Interviewer: The target is a helix-turn-helix protein from Bifidobacterium: MKTLSSFCKAMAQIMRSRMAFHDITQSEMAEAIGISQSQLSKILRAERTIDLETFEAFCETLGESTADLVKDGESIAERTKETNPDRYQPAAKFSLVEDNTRMIITRTACDE

The starting nanobody, numbered sequentially along its chain, is: EVQLVESGGGLVQAGGSLRLSCVASGIDIDFNLMAWYRQPPGNERDWVATILLGSTRYADSVKGRFTVSRDNAKNTLYLQMNSLEPEDTATYYCWDDENQIWGQGTLVTVSS

In silico complex, binder last:
Amino acid sequence: MKTLSSFCKAMAQIMRSRMAFHDITQSEMAEAIGISQSQLSKILRAERTIDLETFEAFCETLGESTADLVKDGESIAERTKETNPDRYQPAAKFSLVEDNTRMIITRTACDE
Amino acid sequence: EVQLVESGGGLVQAGGSLRLSCVASGIDIDFNLMAWYRQPPGNERDWVATILLGSTRYADSVKGRFTVSRDNAKNTLYLQMNSLEPEDTATYYCWDDENQIWGQGTLVTVSS
Repeated sequence: MKTLSSFCKAMAQIMRSRMAFHDITQSEMAEAIGISQSQLSKILRAERTIDLETFEAFCETLGESTADLVKDGESIAERTKETNPDRYQPAAKFSLVEDNTRMIITRTACDE
Repeated sequence: EVQLVESGGGLVQAGGSLRLSCVASGIDIDFNLMAWYRQPPGNERDWVATILLGSTRYADSVKGRFTVSRDNAKNTLYLQMNSLEPEDTATYYCWDDENQIWGQGTLVTVSS
């Protein structure tokens, strides 16, 4: 089974926390954003990714900024990278890096 | 392993103040939804306050008198309780929503 990236797991954590902060149930949120409770549950457990339109609807339901939630998720994922690099899971398989004076594609480091 | 340890409870006269502490070990709590609950003698555990990052919420019965805060450097959650009333008498518990764990509680007794 494919595990989701550290950022996706962080976003799932932030989404769970925001729902709990606002006292909204998974059933209420699923109805508000137009997906099944089963699909939302998988997203919140980081077993399934969330698409951008669904994420936008999630934030609109809570009256929260999409940029703010993403920033919080990035902070959590960065904390994992800094404190537990062996557990850090990037999303990209390859990335551009500078080699001498040019950008080249190289395999992205993942949990080794 | 995550552990939450409350302290700062005791006997105080009505109108007085106390500050409760909840020290977390095993994880950083600054990205987690954290809460204070209290259990009056012979009653169920009642929600008191919630903090998530920079956002706080309070039960109506404590608004304006209680303040939840945290100190990231000490990995510690606080509850500042002012203008205490006899009905605030309870065992106060710290809650970490991400890990679904309680502390052991600290007893606050407010005498008239």

Designer: Every structure and change in binding here is predicted by a computational model, not measured.

Interviewer: What happens with D30E and L52F in the binder?

Designer: D30, in CDR1, forms a salt bridge with target R79, while L52, in CDR2, lies against target S17, R18 and F21. The variant ranks better, and both replacements are kept. E30 preserves the bridge, and F52 touches S17 and R18 but leaves F21. Glutamate's reach or the ring's broader surface could help, but their effects can't be separated here.

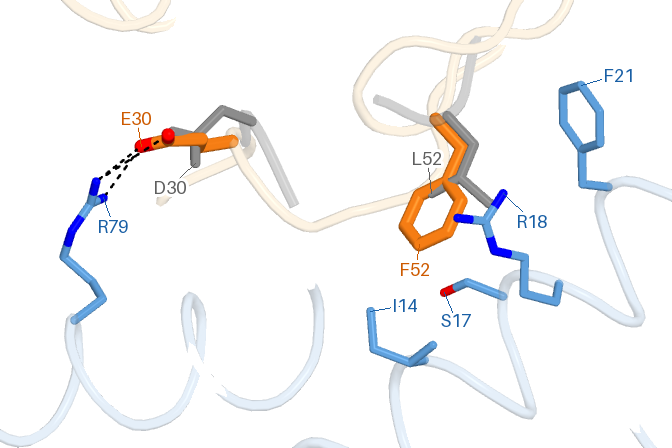
Binder L52F and D30E near target S17, R18, F21 and R79, with old side chains gray, new ones orange and target residues blue. Throughout, dashed lines are the polar contacts of just the one model drawn; the text goes by what most predictions agree on, which may be fewer bonds.

Interviewer: What about F31L in CDR1?

Designer: F31 rests against target S75, I76 and R79, and its backbone hydrogen-bonds to target Q13. Leucine ranks worse and is dropped. Of those partners it keeps only I76, although binder F52 picks up target F21. In this setting, the smaller side chain seems to cover the helix less well.

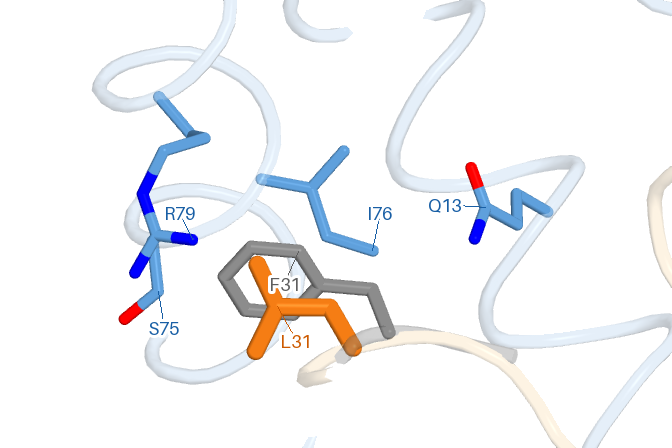
Binder F31L beside target Q13, S75, I76 and R79.

Interviewer: And R57K in CDR2?

Designer: R57 leans on target F21 and hydrogen-bonds to its backbone. With lysine the variant ranks better, becoming the best design so far. K57 retains those interactions and forms a salt bridge with target D23, which arginine made in the starting design but has since lost. Lysine probably places its charge more suitably here.

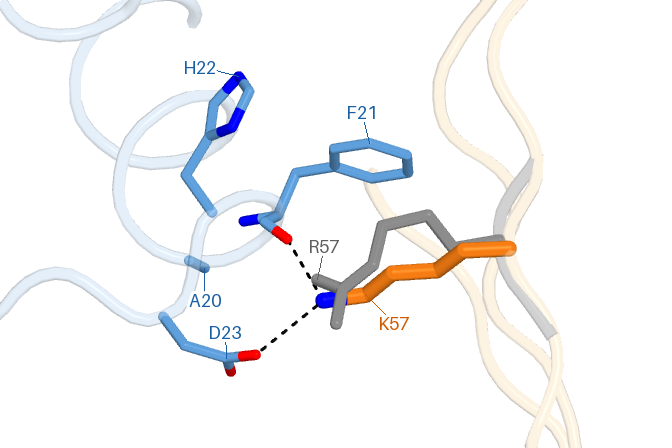
Binder R57K near target F21, H22 and D23.

Interviewer: How do D28E and L53A fare together?

Designer: Binder D28 pairs with the charge of target R79, and binder L53 sits against target D72. This ranks far worse, so neither stays. E28 still bridges to R79, but A53 hardly reaches D72, and binder F31 loses its hydrogen bond to target Q13. Lost bulk at 53 is a plausible cause, though D28E may contribute.

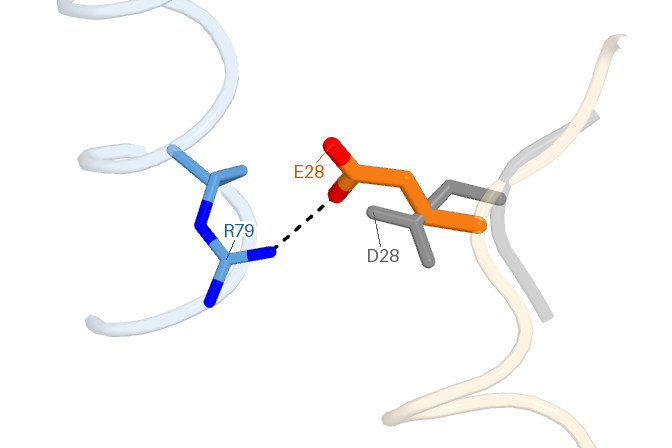
Binder D28E beside target R79.

Interviewer: What of K57R with E98D?

Designer: Binder K57 engages target F21 and D23, while E98, in CDR3, touches target Q13 and forms a salt bridge with target R16. The pair ranks far worse and is discarded. No reliable bound arrangement emerges, so there are no contacts to interpret. Arginine undoes an earlier gain, and the shorter aspartate might struggle to reach R16.

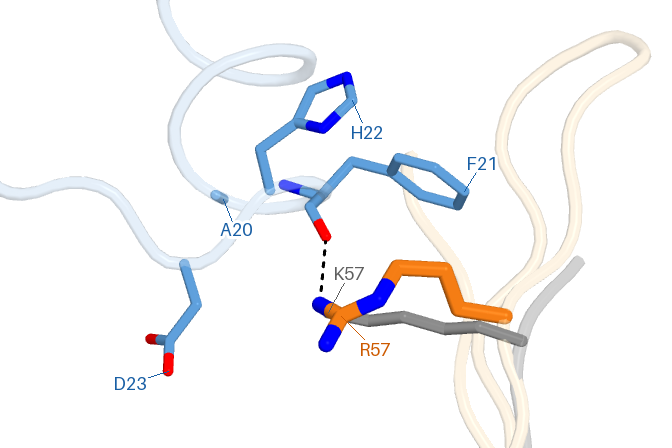
Binder K57R with target F21, H22 and D23.

Interviewer: What does F31L do now that the binder carries K57?

Designer: F31 still meets target Q13, S75, I76 and R79. This time leucine ranks far worse, and phenylalanine stays. Again only the I76 contact survives, suggesting that K57 cannot make up for the lost coverage.

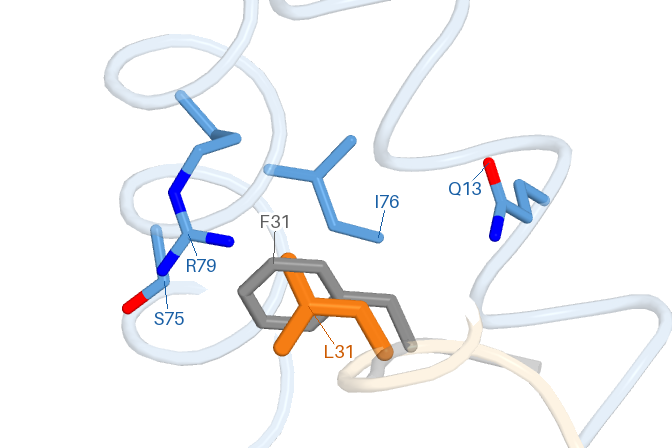
Binder F31L among target Q13, S75, I76 and R79.

Interviewer: Suppose CDR2 takes L53P and S55N.

Designer: L53 contacts target D72, and S55 contacts target F21. The result ranks far worse and is set aside. N55 keeps F21 and hydrogen-bonds to target R18, but P53 leaves D72 and only grazes target I14, S17 and R18. Binder L33 also loses target S17, A20 and F21. Proline restricts the backbone and may reshape the loop, though this variant doesn't isolate it.

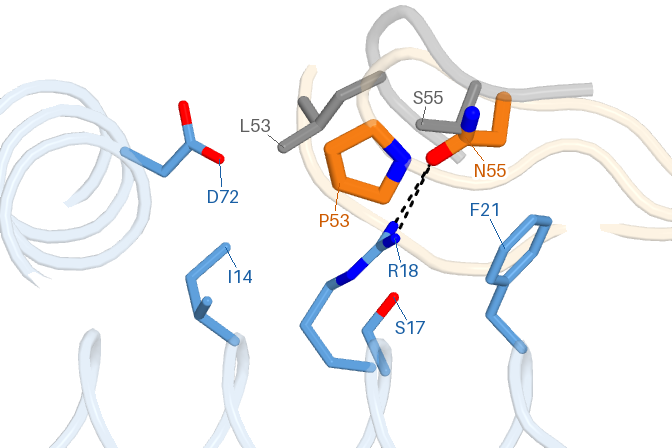
Binder L53P and S55N near target I14, S17, R18, F21 and D72.

Interviewer: And T50L with T56S, in the same loop?

Designer: T50 sits against target F21, which T56 only brushes. Together the replacements rank far worse, so both threonines remain. Contacts at these positions look much the same, but binder K57 loses its bridge to target D23. Perhaps the larger leucine shifts the fit around F21, although either replacement could be responsible.

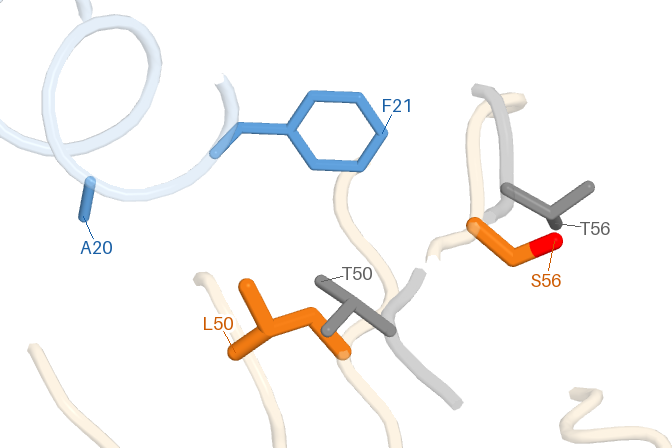
Binder T50L and T56S beside target A20 and F21.

Interviewer: What about T56I alone?

Designer: Binder T56 lies at the fringe of target F21. The ranking is about the same, and the replacement isn't adopted. Isoleucine is just as peripheral. Binder S55 gains a hydrogen bond to target R18, while binder E98 loses touch with target Q13. Position 56 appears to contribute little directly.

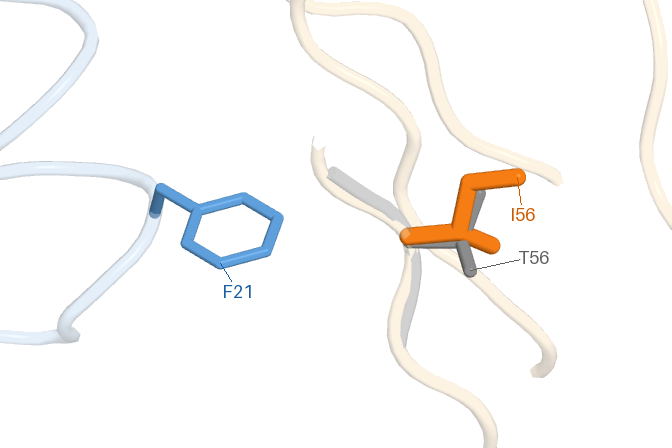
Binder T56I next to target F21.

Interviewer: How does F31W do?

Designer: Binder F31 covers target S75, I76 and R79, with its backbone bonded to target Q13. Tryptophan ranks worse and isn't kept. It holds Q13, S75 and I76 but trades R79 for target D72. The larger ring may sit less comfortably on this stretch of helix.

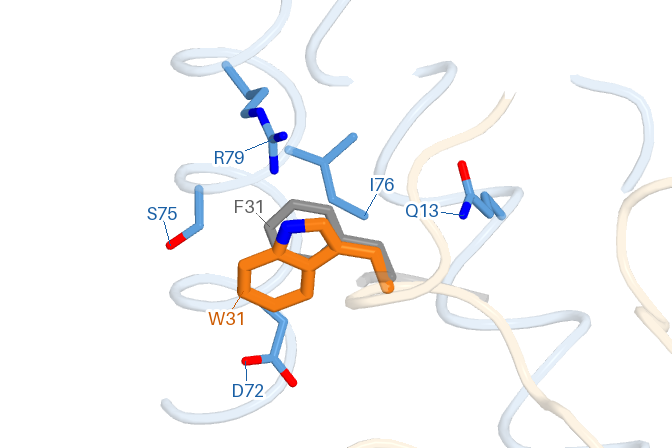
Binder F31W near target Q13, D72, S75, I76 and R79.

Interviewer: And T50Y?

Designer: Binder T50 touches target F21. The variant ranks worse, leaving threonine in place. Tyrosine reaches target A20 as well, binder F52 gains F21, and binder D97 bridges to target R16. However, binder F31, L33 and F52 lose target S75, A20 and R18, respectively. Accommodating a large ring here seems to cost packing elsewhere.

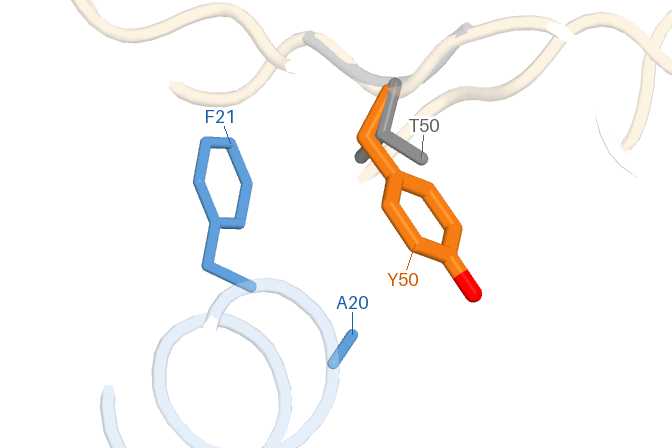
Binder T50Y by target A20 and F21, with the old binder laid onto the new pose.

Interviewer: What happens with L33S in CDR1?

Designer: L33 nestles against target S17, A20 and F21. Serine ranks far worse and is rejected. It retains only S17, and other contacts shift: binder F31 exchanges its hydrogen bond to target Q13 for one to S17, and binder K57 loses target D23. A small polar side chain probably can't replace leucine over this largely nonpolar patch.

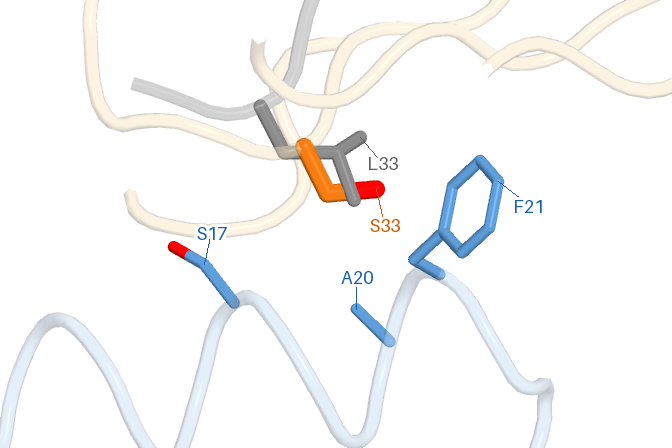
Binder L33S beside target S17, A20 and F21.

Interviewer: What about K57E?

Designer: Binder K57 contacts target F21, bonds to its backbone and pairs with target D23. Reversing the charge ranks far worse, so lysine stays. The prediction settles on no dependable pose. Plausibly, glutamate repels D23, and its side chain cannot donate the hydrogen bond that lysine or arginine offers.

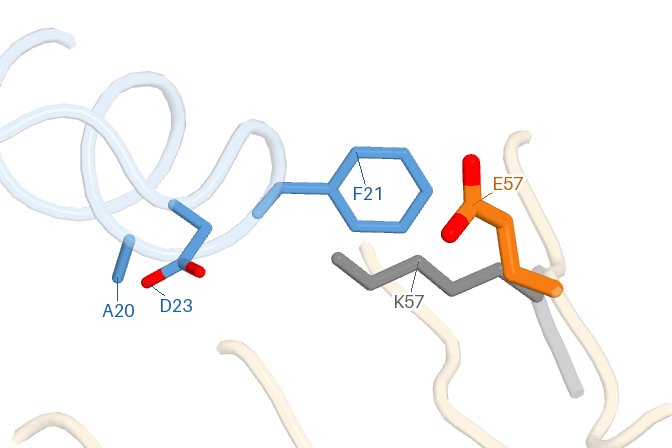
Binder K57E with target A20, F21 and D23.

Interviewer: How about L53F together with D97F?

Designer: Binder L53 rests on target D72, while D97, in CDR3, scarcely meets target A20. This variant ranks better and becomes the best design so far. F53 spans target I14, D72 and I76, and F97 lies along target R16, S17 and A20. Binder S55 also gains a hydrogen bond to target R18. Both rings probably bury more helical surface, but neither can take the credit alone.

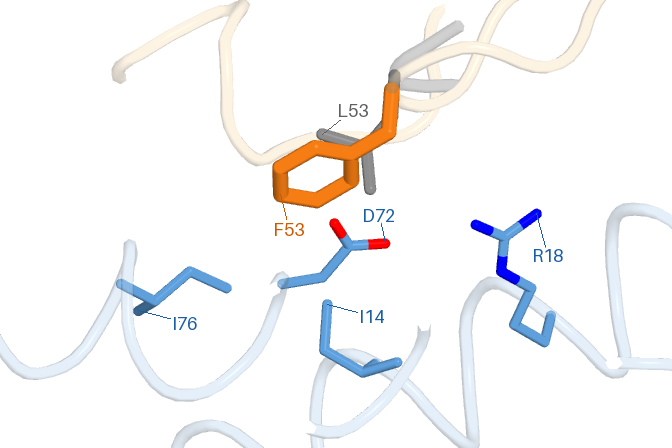
Binder L53F among target I14, R18, D72 and I76.

Interviewer: What do I29V and F52L do from there?

Designer: I29, in CDR1, has no consistent target contact, and binder F52 now touches target I14, S17 and R18. The variant ranks about level and isn't carried forward. V29 also finds no steady partner, L52 swaps I14 for target F21, and binder S55 loses its bond to R18. Either hydrophobic side chain seems workable at 52.

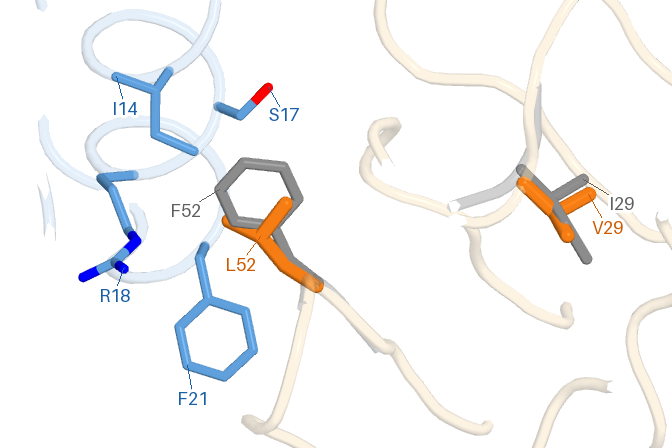
Binder F52L and I29V with target I14, S17, R18 and F21.

Interviewer: And F31L combined with F52L?

Designer: Binder F31 meets target Q13, S75, I76 and R79, and binder F52 meets target I14, S17 and R18. The ranking is essentially unchanged, so both phenylalanines stay. Unlike before, L31 keeps all of F31's contacts. L52 adds target F21, while binder S55 loses its bond to R18. So position 31 seems to depend on preserving those contacts more than on having a ring. Binder F53, F97 or L52 may make that possible for leucine, but the contacts don't show which.

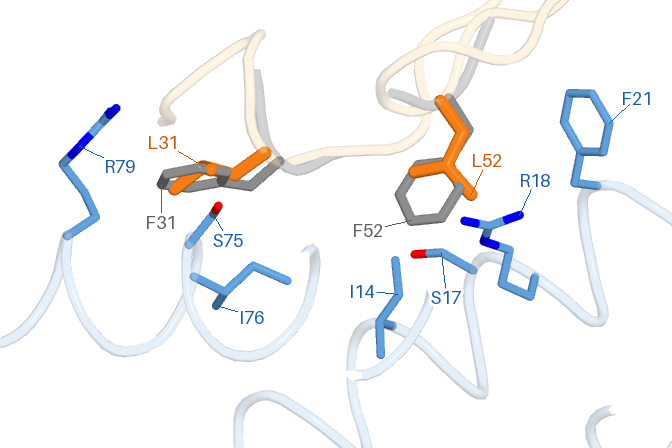
Binder F31L and F52L near target I14, S17, R18, F21, S75, I76 and R79.

Interviewer: Which design is best overall?

Designer: The one carrying D30E, L52F, L53F, R57K and D97F. It ranks far better than the start, with a confidently predicted interface: EVQLVESGGGLVQAGGSLRLSCVASGIDIEFNLMAWYRQPPGNERDWVATIFFGSTKYADSVKGRFTVSRDNAKNTLYLQMNSLEPEDTATYYCWDFENQIWGQGTLVTVSS

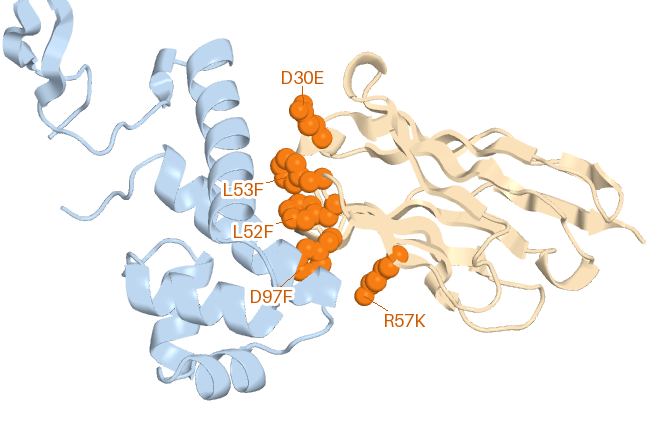
The whole final complex, with the target pale blue, the binder pale orange and side chains that differ from the start as orange spheres.

Interviewer: What does this target want from a binder?

Designer: The predictions favor hydrophobic coverage of its helices, flanked by matching charges. Binder L33 covers target S17, A20 and F21, while binder F31 covers target S75, I76 and R79. Phenylalanines at binder 53 and 97 are favored as a pair, and 52 appears to accept phenylalanine or leucine. Binder T50 and S55 supply compact side chains against target F21.

For charge, the favored design sets binder D28 and E30 against target R79, binder E98 against target R16, and binder K57 against target D23.

On the binder, the predictions argue against an acid at 57, serine at 33, tryptophan at 31 and bulky residues at 50. Leucine at 31 is tolerated only where its contacts survive. Alanine or proline at 53 and aspartate at 98 also look risky, though each appears only alongside another replacement.